# A nanobody interface with a PqqD family protein

The starting design is a nanobody (VHH) that rests all three of its complementarity-determining regions (CDRs) against a PqqD family protein from *Sedimenticola*. CDR1 follows a strand of the target, CDR2 lies against a helix, and CDR3 reaches an adjoining aromatic patch. All structures and effects on binding described here are computed, and none has been measured.

Target sequence: MELSNYFYRTLVYSDVKGQVSVFEKLPPHSLIPLEPWLGLVIQLADGQHTLQELIDYVASRYQGDVPENYLKTMGSVIERLIESGAIALSETPRTLPYHLSMPKEHQDPQMAERSMDESKYTES

Starting nanobody sequence: EVQLVESGGGLVQPGGSLRLSCAASGFRLIFWSMSWVRQAPGKGLEWIGRIYFDGDTNYNPSLKSLVTISRDNSKNTLYLQMNSLRAEDTATYYCAREVFEDPPTGKSTMDYWGQGTTVTVSS

Co-folded model of the target and the binder:
């Protein structure tokens, strides 16, 4: 993967009481809880940052040196989320549709439904 | 609702092999790390090993030659293969979901456990 690419959410997500989850794209949109490290990437996947910026940001959270396997682990996290359809990559920044722009629990249901319809969310 | 259900335990002769299963529901194994732990009669818990969300494994050095952890993501099921079983391997075997507060080299806790499956190795 190219670290100069932007990363962005492609699934609706929630952040309730510290548990980040994604919802399956197709009905009944089952809730899929994520391990905290995968959840962190989902929270940051606003389409306005590159993978390099993500890696640098997370590295800055450690006191001292990052763990020995840090880059491998970050790569695995990103790859898992791409393979599962939770995020995608773009060579340019992406403005997210309403239903992907904030956690589901903060959304107006009617606006979210309209946004999903306009983007053909369940058809991709 | 998170649930973990172990199965596949039973009676086995010394030198035999056995594969245990752990069926997970309420979450997907591809997004979580999991451990196997056992408890022999009258003894404390003994960690067997872990499979990380990306498929890498890490084992208790004293058991590494006897066990293999794997999973089937399509069935959301975790496995423990045990070979060359001995009487001291008689135990209740549990699967557990791990929560890492930091990246995989950090500390973890086990937030959900199965009910266990009993393996008896009789001489």
């Amino acid at each position: 993967m190219e670290l100069s690419n932007y990363f962005y959410r492609t699934l609706v997500y929630s952040d309730v009481k510290g548990q980040v989850s994604v919802f399956e794209k197709l009905p009944p949109h089952s809730l899929i809880p994520l391990e905290p490290w995968l959840g962190l990437v989902i929270q940051l996947a606003d389409g306005q940052h590159t993978l390099q910026e993500l890696i640098d940001y997370v590295a800055s959270r450690y006191q001292g040196d990052v763990p020995e396997n840090y880059l491998k682990t970050m790569g695995s996290v990103i790859e898992r989320l791409i393979e599962s359809g939770a995020i995608a990559l773009s060579e340019t920044p992406r403005t997210l549709p309403y239903h992907l722009s904030m956690p589901k629990e903060h959304q107006d249901p009617q606006m979210a439904e309209r946004s999903m319809d306009e983007s053909k969310y369940t058809e991709s | 609702e998170v649930q973990l259900v172990e199965s596949g335990g039973g009676l086995v002769q010394p030198g035999g092999s056995l594969r245990l299963s752990c069926a997970a529901s309420g979450f997907r194994l591809i997004f979580w790390s999991m451990s196997w732990v056992r408890q022999a009669p009258g003894k404390g818990l003994e960690w067997i090993g872990r499979i990380y969300f990306d498929g890498d494994t890490n084992y208790n050095p004293s058991l590494k030659s006897l066990v293999t952890i794997s999973r089937d993501n399509s069935k959301n099921t975790l496995y423990l293969q045990m070979n060359s079983l001995r009487a001291e391997d008689t135990a209740t075997y549990y699967c557990a979901r791990e929560v890492f507060e930091d990246p995989p080299t950090g500390k973890s806790t086990m937030d959900y456990w199965g009910q266990g499956t009993t393996v008896t190795v009789s001489s």

Residues are numbered sequentially along each chain, without an antibody numbering scheme. In CDR1, F27 touches target P33, R28 touches target I32, and I30 meets target R80, while F31 and W32 spread over the target segment from I32 to L38. In CDR2, F53 sits among target L38, S76, V77 and R80, and both D54 and D56 form salt bridges with target K72. CDR3 places V99 on target P36, and P103 and P104 on target W37. The binder's framework residue R71 lies near the like-charged target R80.

## CDR1 and the target strand

The first variant, L29I, is predicted to be strongly deleterious. Binder L29 has no steady contact with the target, yet with isoleucine in its place the nanobody can no longer be positioned reliably. The contacts do not explain this. One possibility is that leucine supports the shape of CDR1 from within, and that branching closer to the backbone disturbs that support.

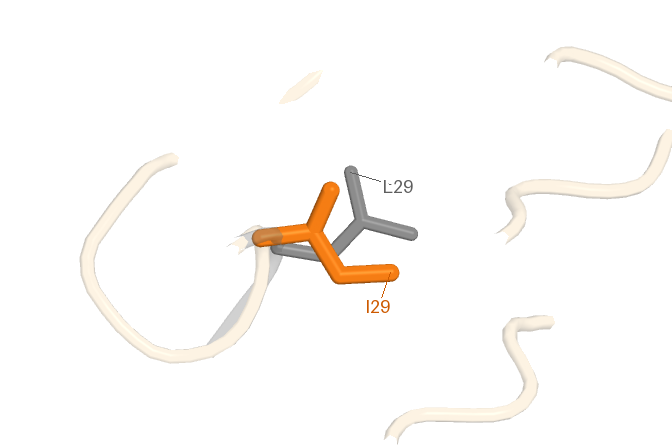
The L29I swap, with the old side chain in gray and the new one in orange; target residues, blue in the close-ups, are too distant to appear here. In every panel, a dashed line is a polar contact in that particular model; some don't hold up in repeat predictions, and the text doesn't count them.

For F31L, the predicted effect is severely deleterious. Binder F31 nestles against target I32, L34, L38, R80 and S84, and its backbone hydrogen-bonds to the backbone of target E35. The variant yields no dependable binding geometry. Leucine is also hydrophobic, but it probably lacks the reach and flat surface needed to span the gap between the target's strand and helix.

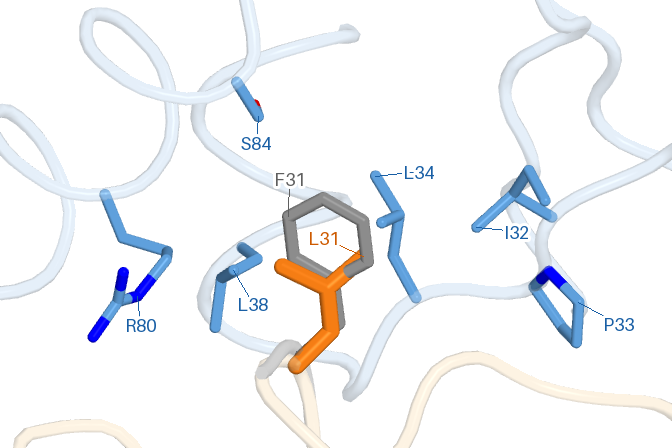
F31L laid onto the earlier design's pose, with target I32, P33, L34, L38, R80 and S84.

The neighboring swap W32I is predicted to be highly deleterious. Binder W32 covers target P33, L34, E35 and P36 and donates a hydrogen bond to the backbone of that P33. After the swap, the arrangement of the complex is uncertain. Isoleucine has neither the broad indole ring nor its NH group, so lost packing and lost hydrogen bonding may both contribute.

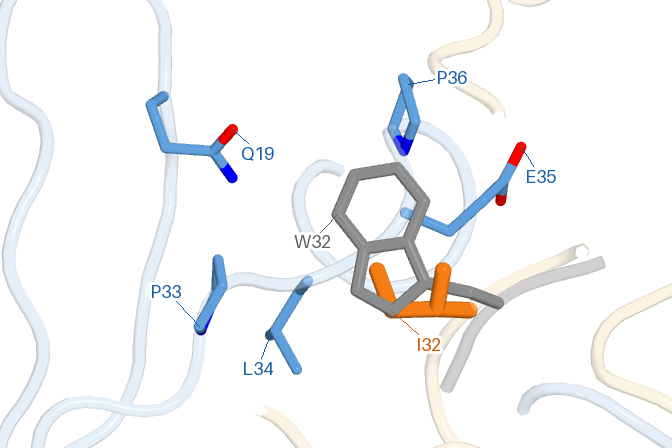
W32I beside target Q19 and the stretch from P33 to P36.

F27T is predicted to be deleterious by a wide margin. The binder's phenylalanine rests on target P33, whereas the threonine variant has no well-defined placement. Aromatic faces pair well with proline rings, and a short polar side chain is unlikely to reproduce that fit.

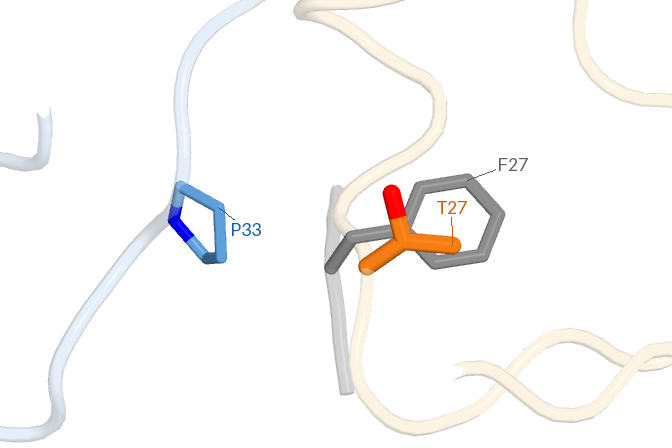
F27T next to target P33.

## CDR2, position 30 and the target helix

In CDR2, D54Q has a large deleterious effect in the prediction. Binder D54 forms a salt bridge with target K72, and it both touches and hydrogen-bonds to target S76. The glutamine variant is modelled too uncertainly for its contacts to be read. Glutamine can still form hydrogen bonds, but it is neutral and longer, which suggests that the charge or short reach of aspartate matters here.

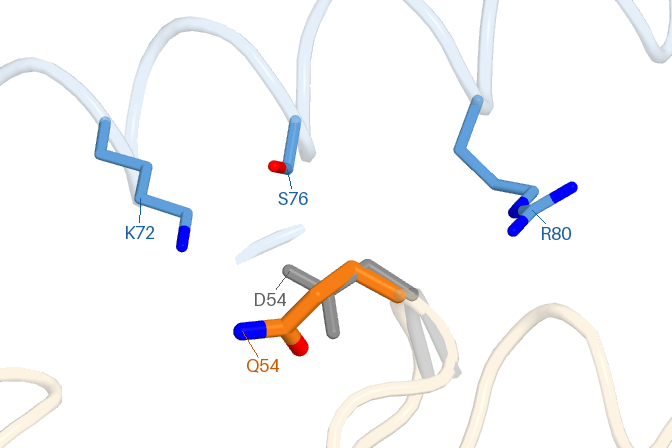
D54Q with target K72, S76 and R80.

The double swap I30K+F53T is predicted to be strongly deleterious. Binder I30 leans on target R80 and hydrogen-bonds to it through the binder's backbone, while binder F53 contacts target L38, S76, V77 and R80. No credible docking remains in the variant. Lysine brings a positive charge near an arginine and threonine removes much nonpolar surface, but the effects of the two swaps cannot be separated.

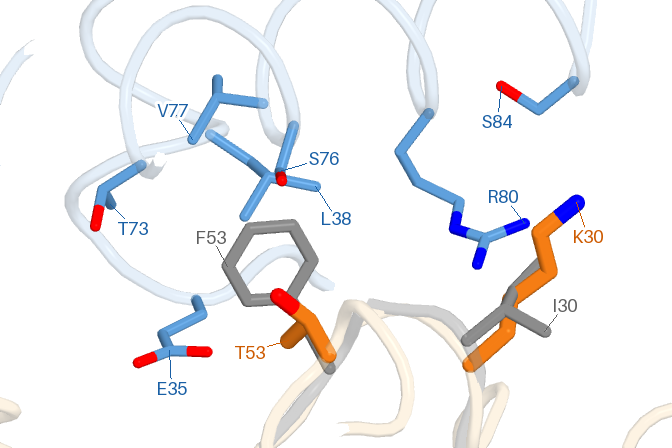
I30K+F53T laid onto the earlier design's pose, with target residues including L38, S76, V77 and R80.

On its own, F53H is predicted to be severely deleterious. The phenylalanine's seat against target L38 and V77 gives way to an unresolved binding mode. Histidine retains a flat ring but is smaller and more polar, so aromatic character alone appears insufficient for this largely nonpolar spot.

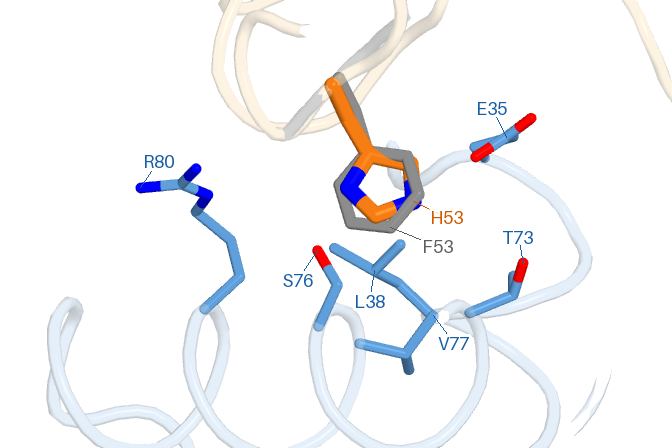
F53H among target E35, L38, T73, S76, V77 and R80.

The prediction for F53R is also highly deleterious. The nanobody again has no trustworthy position on the target. In the space that binder F53 occupies, arginine would put a charge beside the hydrophobic target L38 and V77 and near the positive target R80, either of which could be costly.

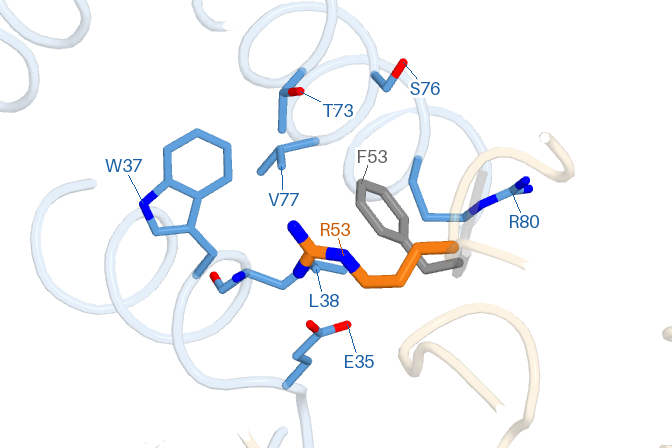
F53R laid onto the earlier design's pose, with target residues including W37, L38, V77 and R80.

I30W is predicted to have a large deleterious effect. Binder I30 fits against target R80, but the tryptophan variant cannot be placed with confidence. The much larger ring may crowd that arginine or shift the binder backbone that bonds to it. The starting design remains the running best.

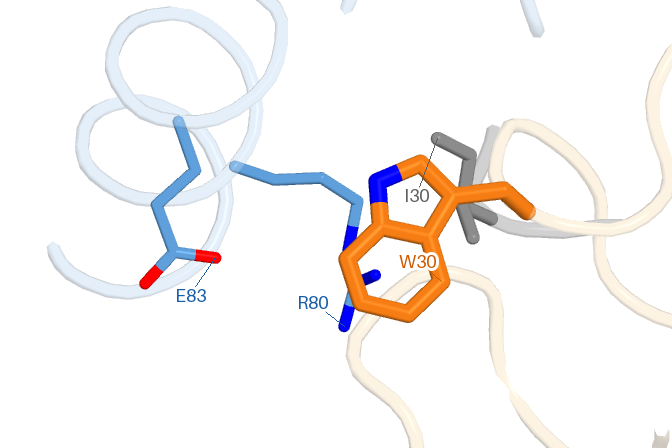
I30W near target R80 and E83.

## CDR3 and the adjoining site of F53

In CDR3, P103F is predicted to be strongly beneficial. Binder P103 touches target W37 and Y62. Phenylalanine keeps the contact with target W37, extends to target Y70, T73, M74 and V77, and makes a backbone hydrogen bond to target Y62. Nearby, the backbone of binder F100 gains hydrogen bonds to target E35 and W37, and binder P104 moves from target W37 to P67.

The ring seems to fill a hydrophobic recess beyond the reach of proline. Replacing proline also frees a backbone NH and relaxes the loop's geometry, which may help the neighboring residues settle. P103F is carried forward as the running best.

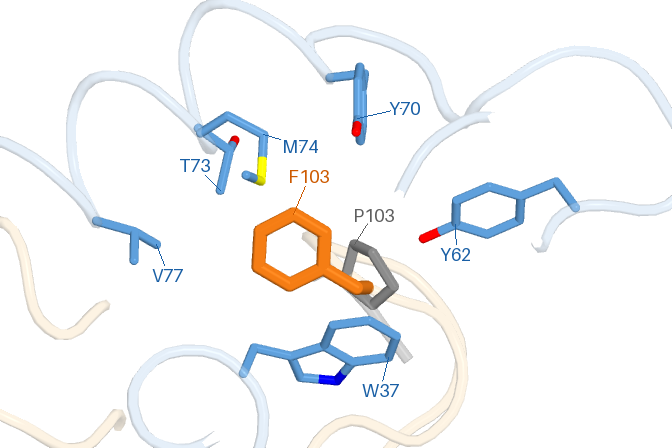
P103F with target W37, Y62, Y70, T73, M74 and V77.

Against this new running best, F53L is predicted to be highly deleterious. Leucine still touches target L38 and R80 and keeps the backbone hydrogen bond that position 53 now makes to that arginine, but it loses target S76 and V77. In CDR3, the backbone bonds from F100 to target E35 and from F103 to target Y62 disappear, as does the contact of P104 with target P67. Hydrophobicity alone seems inadequate, and the full phenyl ring may help seat both loops.

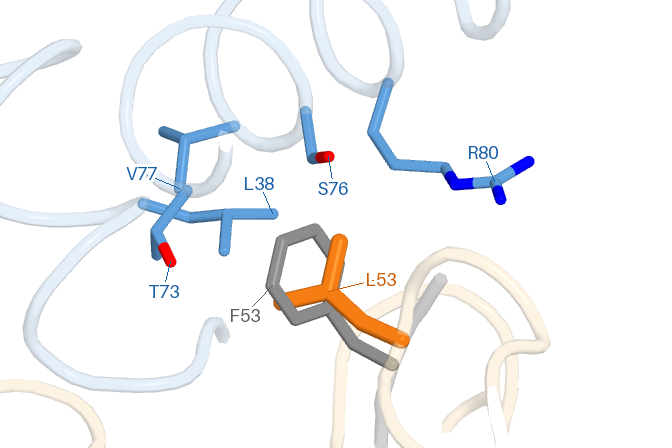
F53L facing target L38, T73, S76, V77 and R80.

The variant F100K is predicted to be deleterious, although less drastically. Binder F100 engages target E35 and W37 through backbone hydrogen bonds, and lysine trades these for packing against the same W37. Binder S33 gains hydrogen bonds to target E35, while binder P104 leaves target P67 and T73. Since lysine has the same backbone groups, the phenylalanine side chain probably acts by holding the loop where those groups can bond.

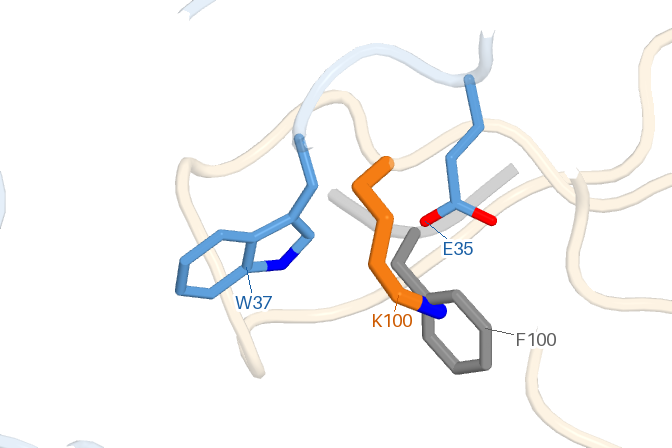
F100K beside target E35 and W37.

Repeated in the presence of P103F, F53H is predicted to be severely deleterious. Binder F53 lies on target L38 and the nearby helix and bonds to target R80 through its backbone, whereas histidine leaves the complex without a settled arrangement. The added CDR3 packing apparently cannot compensate for a smaller, more polar ring here.

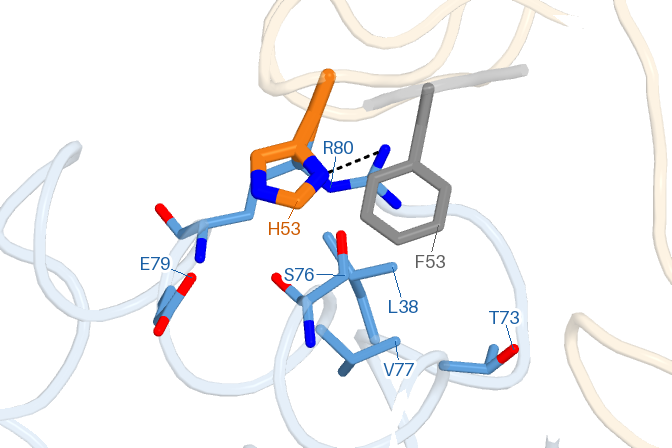
F53H with target L38, T73, S76, V77, E79 and R80.

## Across the CDR1 and CDR3 surfaces

Together, R28E+T109V are predicted to be beneficial by a wide margin. Binder R28 touches target I32 and, in the running best, forms a salt bridge with target E24. Glutamate keeps the packing but sets a like charge beside that E24, and binder position 109 has no steady target contact before or after. Elsewhere, binder D102 gains packing and a hydrogen bond with target Y62, and binder P104 regains target W37. Binder D54 loses its packing on target S76, and binder F103 its backbone bond to target Y62.

The contacts at the swapped positions do not explain the gain. An indirect adjustment of CDR3 is plausible, but neither swap can be credited alone. Both join P103F in the running best.

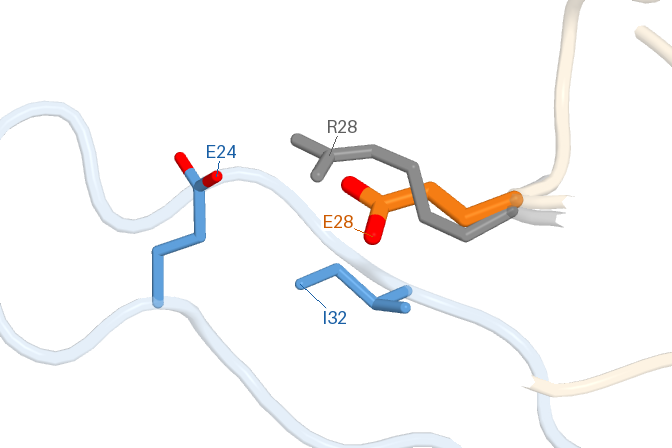
R28E with target E24 and I32.

F31H+F103T is predicted to be strongly deleterious. In the running best, binder F31 contacts target I32, L34, R80 and S84, and binder F103 contacts target W37, T73 and V77. With both replaced, no reliable complex emerges. Smaller, more polar side chains probably suit these hydrophobic sites poorly, though the share of each swap is unknown.

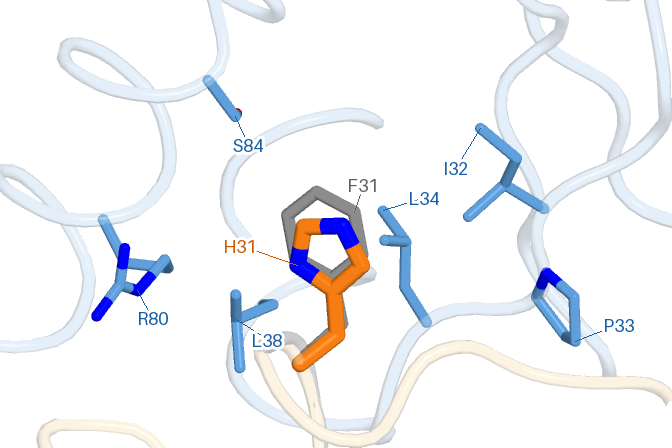
F31H laid onto the earlier design's pose, with target I32, P33, L34, L38, R80 and S84.

For I30E, the prediction is highly deleterious. Glutamate preserves the backbone hydrogen bond to target R80 but forms no salt bridge with it, despite the opposite charges. Binder D54 recovers a salt bridge with target K72 and packing on target S76, and binder F103 bonds to target Y62 again. However, binder D102 loses its hold on that tyrosine, and binder F100 loses its bond to target E35. Taken with I30W, this suggests that a compact hydrophobic residue here helps set how the nanobody sits.

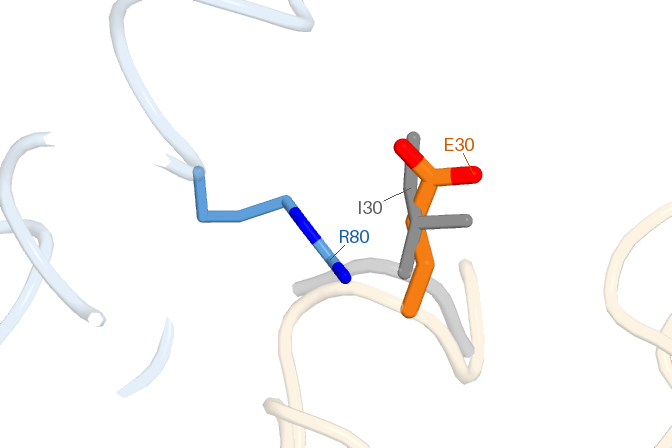
I30E next to target R80.

T105G is predicted to have a large deleterious effect. Binder T105 rests on target P67, whereas glycine makes no lasting contact. Binder F100 loses its backbone bonds to target E35 and W37, and binder D102 its hydrogen bond to target Y62. Contacts gained by binder D54 with target K72 and S76, and by binder F103 with target Y62, do not make up the difference. Glycine may loosen CDR3 as well as removing a packing surface, and the swap is not kept.

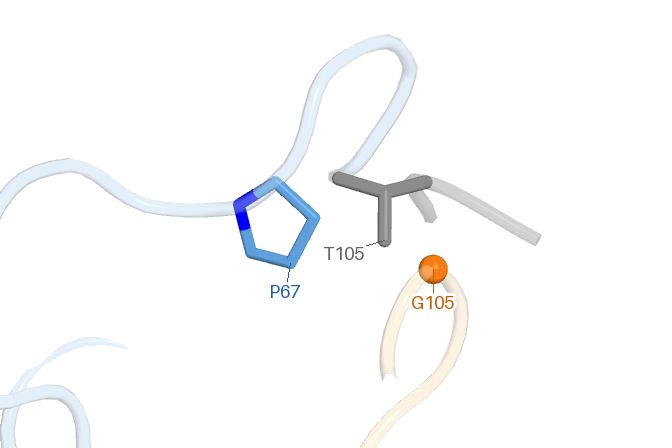
T105G beside target P67.

## The interface as a whole

The best design overall carries R28E+P103F+T109V. It is predicted to bind far better than the starting design, and its interface is modelled with confidence.

Final nanobody sequence: EVQLVESGGGLVQPGGSLRLSCAASGFELIFWSMSWVRQAPGKGLEWIGRIYFDGDTNYNPSLKSLVTISRDNSKNTLYLQMNSLRAEDTATYYCAREVFEDFPTGKSVMDYWGQGTTVTVSS

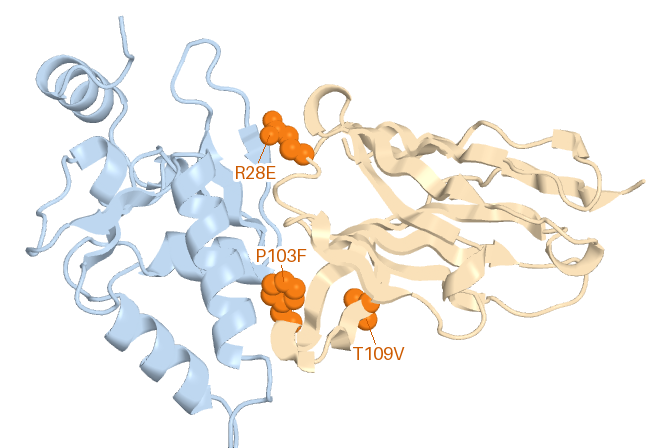
The final complex, with the target in pale blue, the binder in pale orange and the side chains that differ from the start as orange spheres.

The predictions favor a binder that presents aromatic side chains from all three loops. In CDR1, these are F27 on target P33, F31 between the target's strand and helix, and W32 along target P33 to P36. CDR2 does best with phenylalanine at 53, against target L38 and V77, where leucine, histidine and arginine all fall far short. It also favors aspartate over glutamine at 54, beside target S76, while D56, which is never varied, pairs with target K72. In CDR3, phenylalanine at 103 is preferred to proline and lies against target W37, T73 and V77.

Around these anchors, the predictions favor keeping binder L29, I30, F100 and T105, whose side chains make little or no direct contact but may shape the loops. Binder E28 and V109 are supported only as a pair. The changes to avoid are shrinking the aromatic anchors or making them polar, placing bulk or charge at binder position 30, putting glycine at 105, and assuming that a loop residue is free to change because its side chain does not touch the target.